Client: The target is Small ubiquitin-related modifier, from Ecdysozoa: MADDQKPDAGDAGSEYIKLKVVGQDSNEIHFRVKMTTQMGKLKKSYSERVGVPVTSLRFLFDGRRINDDETPKQLEMENDDVIEVYQEQTGGN

The starting antibody Fv, numbered sequentially along each chain, is: VH: EVTLKESGPALVKPTQTLTLTCTFSGFSLSAAGMILGWIRQPPGKALEWLANIDRKDRKYYNPSLKNRLTISKDTSKNQVVLTMTNMDPVDTATYYCARRQLPPSYVWGQGTMVTVSS VL: DIQMTQSPSSLSASVGDRVTITCLASEDINGLLAWYQQKPGKAPKLLIYAAYNLASGVPSRFSGSGSGTDYTLTISSLQPEDFATYYCQQFFSGLWTFGGGTKVEIK

Folding the sequences together gives this model.
Amino acid sequence: MADDQKPDAGDAGSEYIKLKVVGQDSNEIHFRVKMTTQMGKLKKSYSERVGVPVTSLRFLFDGRRINDDETPKQLEMENDDVIEVYQEQTGGN
Amino acid sequence: EVTLKESGPALVKPTQTLTLTCTFSGFSLSAAGMILGWIRQPPGKALEWLANIDRKDRKYYNPSLKNRLTISKDTSKNQVVLTMTNMDPVDTATYYCARRQLPPSYVWGQGTMVTVSS
Amino acid sequence: DIQMTQSPSSLSASVGDRVTITCLASEDINGLLAWYQQKPGKAPKLLIYAAYNLASGVPSRFSGSGSGTDYTLTISSLQPEDFATYYCQQFFSGLWTFGGGTKVEIK
Repeated sequence: MADDQKPDAGDAGSEYIKLKVVGQDSNEIHFRVKMTTQMGKLKKSYSERVGVPVTSLRFLFDGRRINDDETPKQLEMENDDVIEVYQEQTGGN
Repeated sequence: EVTLKESGPALVKPTQTLTLTCTFSGFSLSAAGMILGWIRQPPGKALEWLANIDRKDRKYYNPSLKNRLTISKDTSKNQVVLTMTNMDPVDTATYYCARRQLPPSYVWGQGTMVTVSS
Repeated sequence: DIQMTQSPSSLSASVGDRVTITCLASEDINGLLAWYQQKPGKAPKLLIYAAYNLASGVPSRFSGSGSGTDYTLTISSLQPEDFATYYCQQFFSGLWTFGGGTKVEIK
């Protein structure tokens, strides 16, 4: 879940990190997520806040696309890491 | 206004170590998405990337040159420093610093010409 | 490391021509590619970032396209100020690799 969630007491030992999600128009949104949160949830929350379909956006960490099933733990993310957001386009249209 | 300025020696003898400083204003090395890099261009030739450093002090080097390069930053002085060891005449080039920020914007310094001559 | 093959290395064109320059990456770079214009004695100037996005102040006759490994810069109607050398540059995984450049000359 996004940054409006408090830690679940039933997840003893789980840690939260803050991730900074930055779009091309200086739109920066901060998310607090568990290290086990599937990144698809972060993508969906961001797309809803900026008002575009999630499928129109490309989310990158260290230059790699973030897959929906990946977690911050698998991606080796740390507190204050930055996710970059770009438009999903194939030129020529 | 964001500016970057390269400083260092214009002439270096073969085998010496080159030290270049990039000083910038109007921006902070601790800003989100900030990456500063060094690029060189030999006269009449293509651009060649050398090294990057980001706000979390992660460092990336051109693999063909990595044993000769060291990049560091001093956030309090708004400076990034590149050292390149064992200089050779083939390293004669204009050396640029450049900054990537978010939203994507790349600002380049004017460059500094370094001649390596015996 | 990722290699960028840029073609052609040079071309001659007239004002008003449509110009196409290509870059081929040795592996998928996820659209993390920039295009630069460089005039003699000057630092490169950003034209296109993230493959498609026009940088601030860049005329709309410039456009970028492509995905995966294949990328293209197009100038729809060449102007006198567009005679310059153009470079692509990838920034995938924090490594920056430039193409060999394309010199656009007046015919």

Consultant: All structures and outcomes here are computed predictions, with no binding measured.

Client: The first design makes heavy-chain (HC) R55W and light-chain (LC) L32N. The arginine grazes target D81, and the leucine rests on target L60 and G63. What happens?

Consultant: Computed binding goes up sharply, and this becomes the working design. The tryptophan packs against target V82 and hydrogen-bonds to the target's D80 backbone, while the asparagine bonds to its G63 backbone. These contacts may outweigh a lost salt bridge from HC R58, though neither edit can be credited alone.

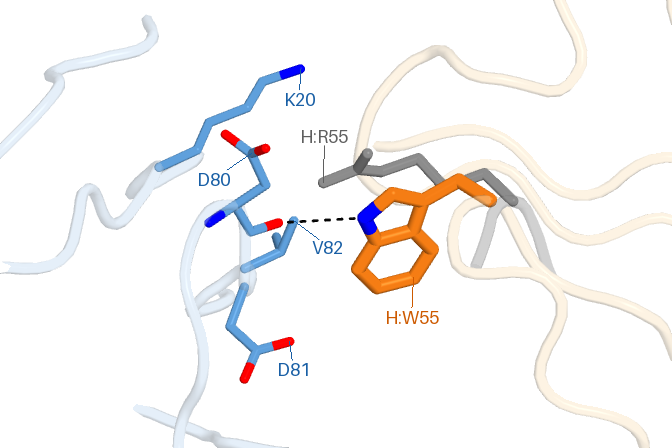
HC R55W near target D80, D81 and V82, with the old side chain gray, the new one orange and target residues blue. In every panel, a dashed line is a polar contact in that particular model; some don't hold up in repeat predictions, and the text doesn't count them.

Client: What about HC W55R, HC K56R and LC G31V? The tryptophan holds target D80 and V82, the lysine pairs with target E78 and D81, and the glycine brushes target R58.

Consultant: That is predicted to weaken binding greatly. No reliable pose emerges, so contacts cannot explain why.

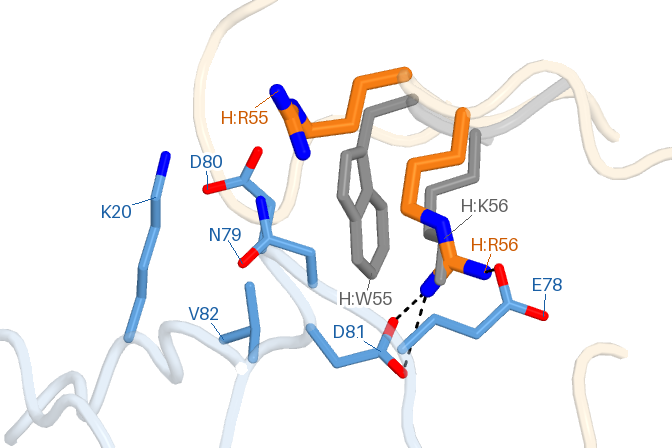
HC K56R and W55R near target E78, D80, D81 and V82.

Client: And LC Y52H with LC N53Y? The tyrosine hydrogen-bonds to the target backbone at Q87 and Q89, the asparagine to target Q24.

Consultant: Computed binding is about level, so the working design stays. The histidine still touches target Q89, and the new tyrosine bonds to target Q87 and Q89, perhaps taking over its neighbor's role.

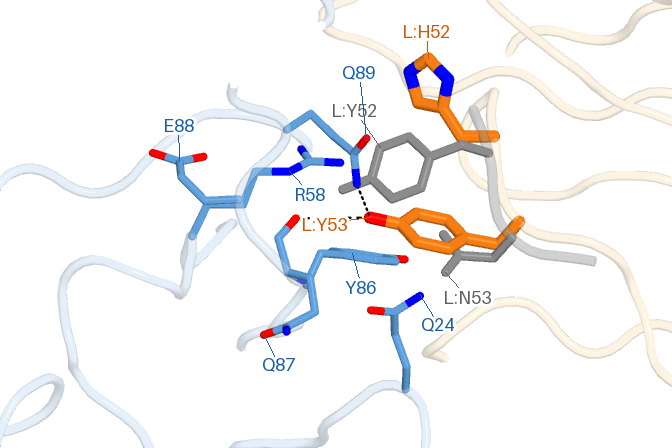
LC N53Y and Y52H near target Q24, Y86, Q87 and Q89.

Client: How do HC P104S and LC S93T fare? The proline lies against target Y86, and the serine just reaches target D62.

Consultant: The calculation strongly disfavors them. Neither new residue keeps a stable contact, and backbone hydrogen bonds disappear elsewhere. Proline probably both stiffens its loop and offers the target's aromatic ring a nonpolar surface.

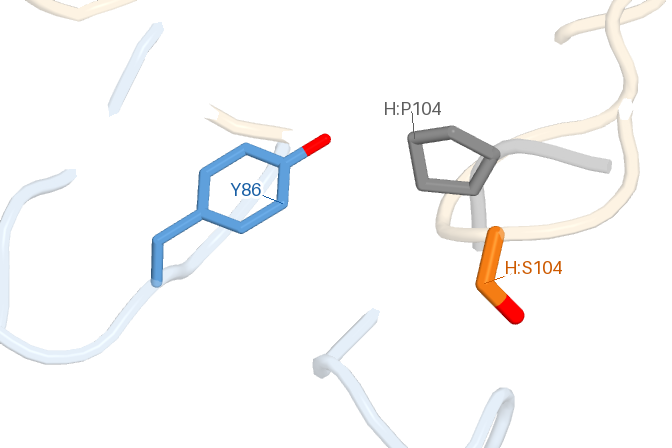
HC P104S beside target Y86.

Client: Consider HC L102H with HC P103Y. The leucine covers target V22, V82 and E84; the proline meets target Q24 and S26.

Consultant: Computed binding goes down. The histidine touches target V22 and S26, and the tyrosine lies on target Y86. Losing leucine's hydrophobic fit against target V82 may contribute.

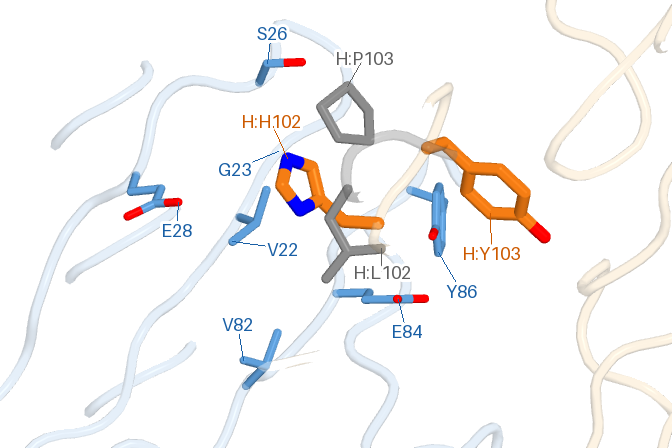
HC L102H and P103Y near target V22, S26, V82 and Y86.

Client: What of HC P104L and LC Y52S, where the proline sits on target Y86 and the tyrosine bonds to target Q87 and Q89?

Consultant: The pair is predicted to weaken binding. Leucine finds no lasting contact, and serine hardly reaches target Q89. Hydrophobicity alone seems not to replace proline's shape, and serine is probably too short.

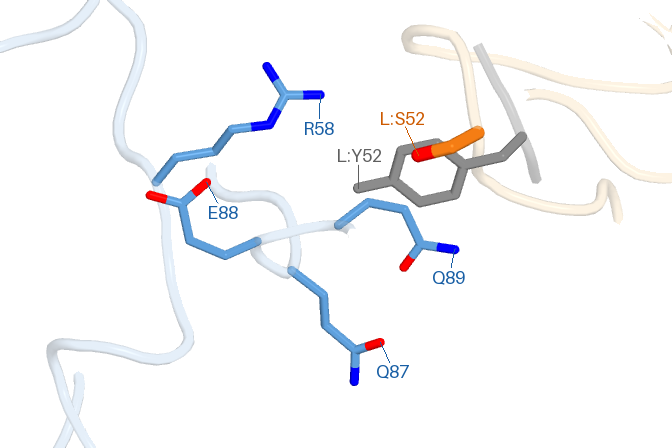
LC Y52S near target Q87, E88 and Q89.

Client: Take HC A32V with HC P103Q. The alanine's backbone bonds to target K20, and the proline touches target Q24 and S26.

Consultant: Computed binding falls steeply. The model cannot place the antibody with confidence, leaving the cause open.

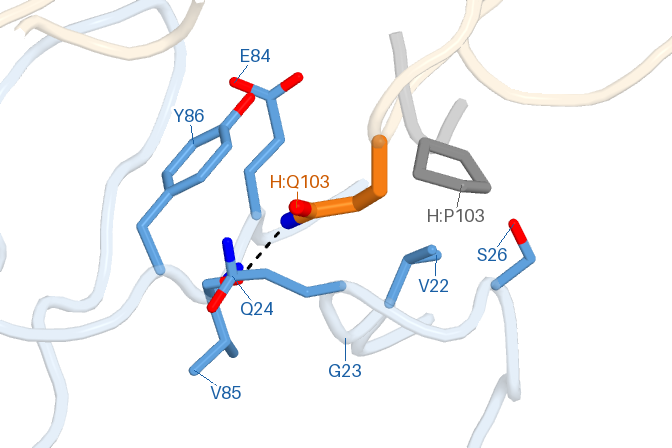
HC P103Q near target V22, Q24 and S26.

Client: Suppose the edits are HC W55R, HC P103F and LC N30G. The tryptophan contacts target D80 and V82, the proline target Q24 and S26, and the asparagine target R58 and G63.

Consultant: Predicted binding is essentially unchanged, and the working design stands. In a shifted pose, arginine forms salt bridges with target D62 and D81, phenylalanine spreads across target V22 to Q24 and E84 to Y86, and glycine makes only glancing contact. Hydrogen bonds lost elsewhere may cancel the gains.

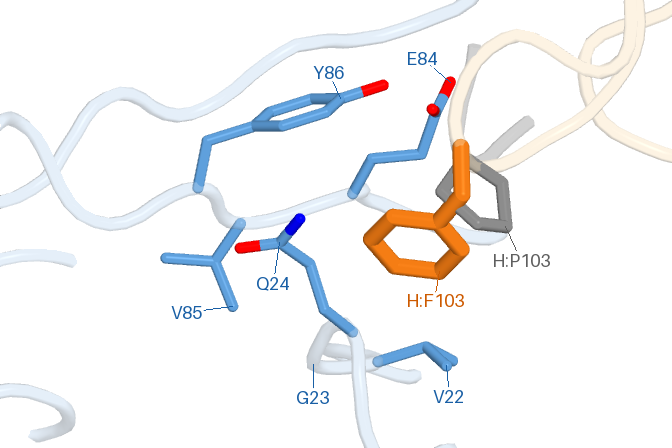
HC P103F near target V22, Q24, E84 and Y86, with the old binder laid onto the new pose.

Client: How about HC A32D and LC F92W? The alanine bonds to target K20 through its backbone, and the phenylalanine leans on target G63 and R64.

Consultant: This design is heavily disfavored by the calculation and has no dependable pose. Added negative charge near target D80 or the bulkier ring could be responsible, but that is conjecture.

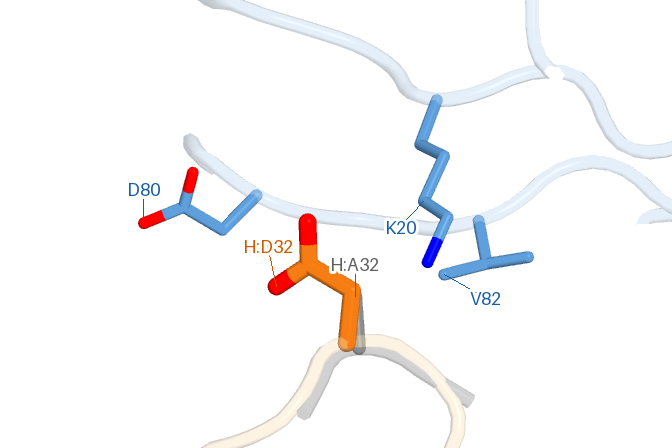
HC A32D near target K20, D80 and V82, laid onto the earlier design's pose.

Client: And HC R100Y with LC A50V? The arginine forms a salt bridge with target E84, and the alanine sits against target Y86.

Consultant: They are predicted to weaken binding severely. With no trustworthy pose, lost charge pairing and crowding at target Y86 remain only possibilities.

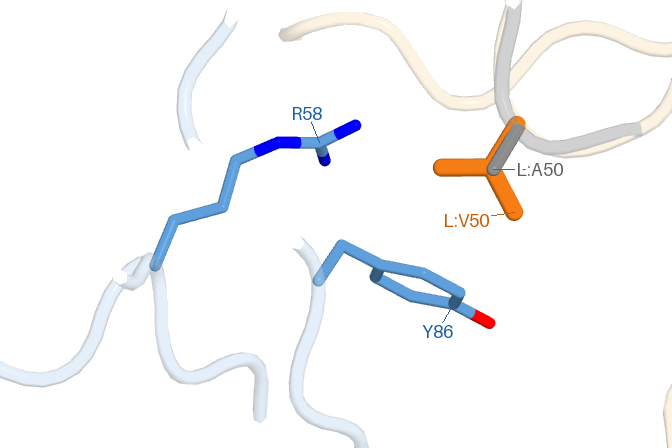
LC A50V near target R58 and Y86, laid onto the earlier design's pose.

Client: What if HC W55R and HC P103F come without the LC edit? Again, the tryptophan holds target D80 and V82, and the proline target Q24 and S26.

Consultant: Computed binding drops. The pose moves, arginine pairs with target D81 and phenylalanine packs broadly, but HC P104 leaves target Y86. Since the same pair breaks even with LC N30G, that glycine appears helpful in this setting.

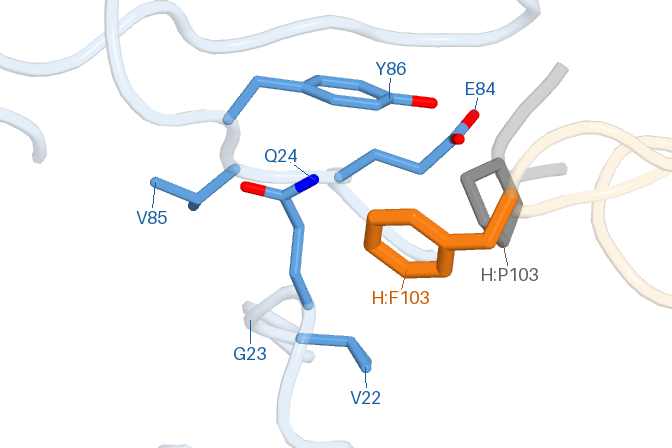
HC P103F near target G23, Q24, E84 and Y86, with the old binder laid onto the new pose.

Client: How does LC I29Q with LC N30G do? The isoleucine has no regular target contact; the asparagine hydrogen-bonds to target R58 and G63.

Consultant: The calculation favors it, making it the working design. Glutamine only skims target G63, while the backbones of LC G30 and G31 both bond to target R58. HC R58 also gains salt bridges to target E78 and D81. Glycine's flexibility plausibly helps the LC loop settle against the target's arginine.

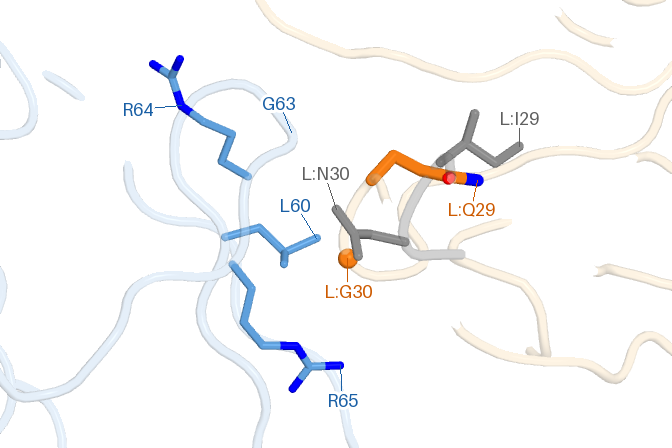
LC N30G and I29Q near target L60, G63, R64 and R65.

Client: Now take LC Q29I, G30N and G31A. The glutamine grazes target G63, and both glycine backbones bond to target R58.

Consultant: Together they are predicted to weaken binding. Asparagine bonds to the backbone of target G63, but isoleucine and alanine make no persistent contact. The lost backbone bonds to target R58 are a likely cause.

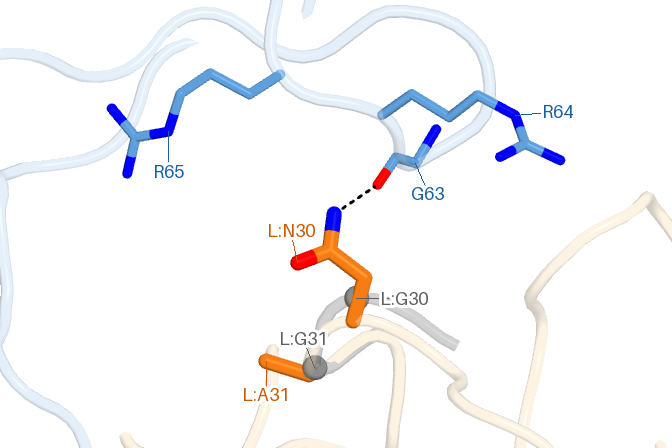
LC G30N and G31A near target G63, R64 and R65, with the old binder laid onto the new pose.

Client: What comes of HC P103W and LC Y52N? The proline rests on target Q24 and S26, the tyrosine on target R58 and Q89.

Consultant: Computed binding declines, although tryptophan packs along target V22 to Q24 and Y86, and asparagine bonds to target R58 and Q89. HC A32 and W55 lose their hydrogen bonds, suggesting that the local gains disturb the fit elsewhere.

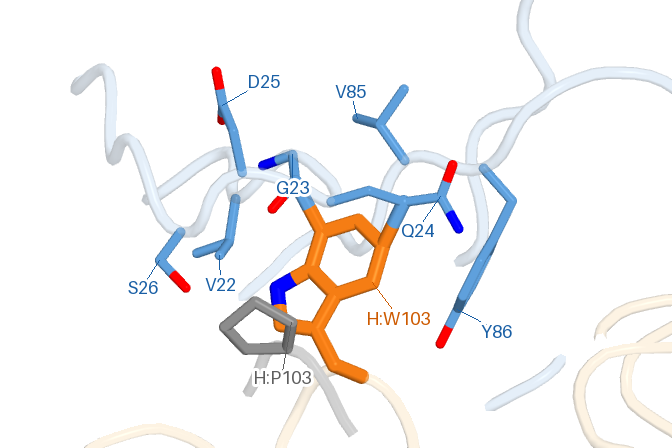
HC P103W near target V22, G23, Q24 and Y86.

Client: Consider HC W55R, LC N32L and LC G94L. The tryptophan contacts target D80 and V82, the asparagine touches target L60, and the glycine's backbone bonds to target D62.

Consultant: This is predicted to strengthen binding and becomes the working design. The pose shifts, and arginine pairs with target D62 and D81. LC L32 nestles among target R58, L60, R65 and Y86, while LC L94 covers target G63 and R64. Charge matching and nonpolar packing probably contribute. Two of these edits undo the first design, so the preferred residues there seem to depend on their surroundings.

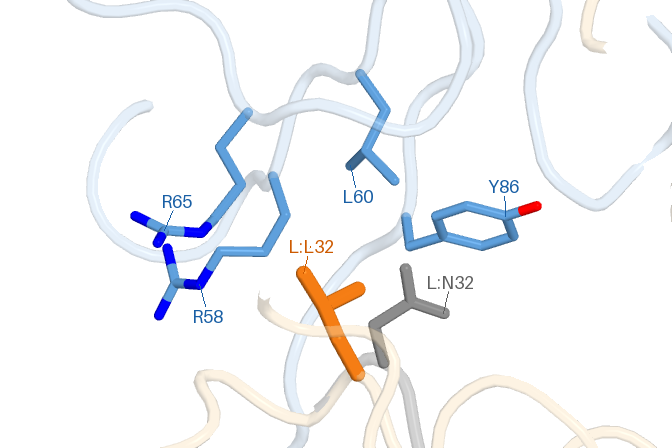
LC N32L near target R58, L60, R65 and Y86, with the old binder laid onto the new pose.

Client: And LC G30N with LC G31V? The first glycine's backbone bonds to target R58, and the second lightly touches target E88.

Consultant: The pair is disfavored by the calculation. Asparagine packs against target R58 and valine against target E88, which apparently fails to repay the lost backbone bond.

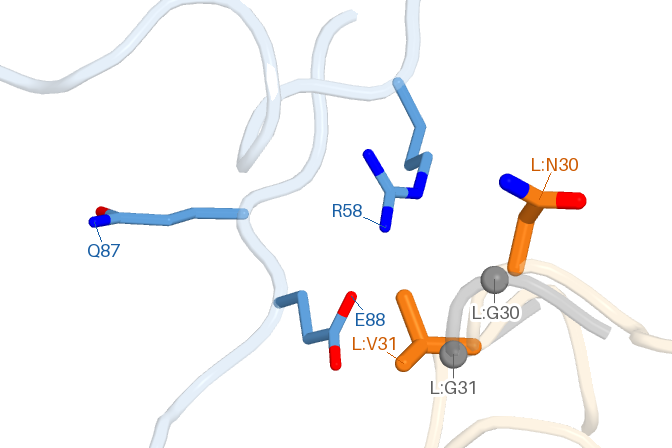
LC G30N and G31V near target R58, Q87 and E88.

Client: Which design is best overall?

Consultant: The working design that includes LC G94L, with computed binding far above the start. Its net edits are LC I29Q, N30G and G94L: VH: EVTLKESGPALVKPTQTLTLTCTFSGFSLSAAGMILGWIRQPPGKALEWLANIDRKDRKYYNPSLKNRLTISKDTSKNQVVLTMTNMDPVDTATYYCARRQLPPSYVWGQGTMVTVSS VL: DIQMTQSPSSLSASVGDRVTITCLASEDQGGLLAWYQQKPGKAPKLLIYAAYNLASGVPSRFSGSGSGTDYTLTISSLQPEDFATYYCQQFFSLLWTFGGGTKVEIK

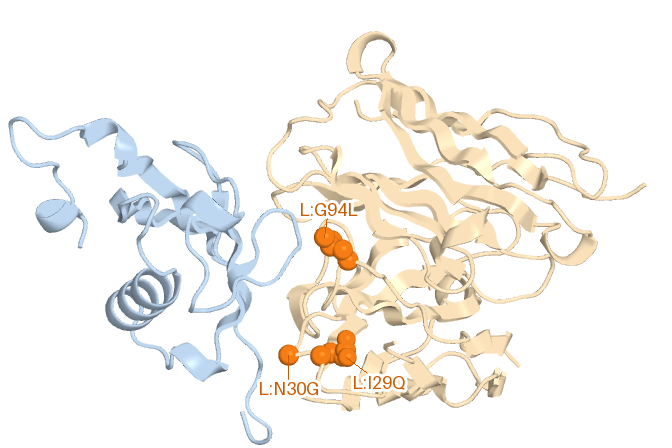
The whole final complex, with the target pale blue, the binder pale orange and side chains that differ from the start as orange spheres.

Client: So what does this target want from a binder?

Consultant: The predictions favor positive side chains at HC 55, 56 and 58, facing target D62, E76, E78 and D81, and at HC 100, facing target E84. Tryptophan also serves at HC 55 in another pose. They favor nonpolar packing from HC L102 on target V82, HC P104 and LC A50 on target Y86, and LC L32 and L94 around target L60 to R65. Glycines suit LC 30 and 31, near target R58, and a tyrosine at LC 52 or 53 can reach target Q87 and Q89.

They argue against enlarging those glycines, HC A32 or LC A50, or replacing HC P104, though these edits never appear alone. Large rings at HC 103 can add contacts, yet no design carrying one improves computed binding.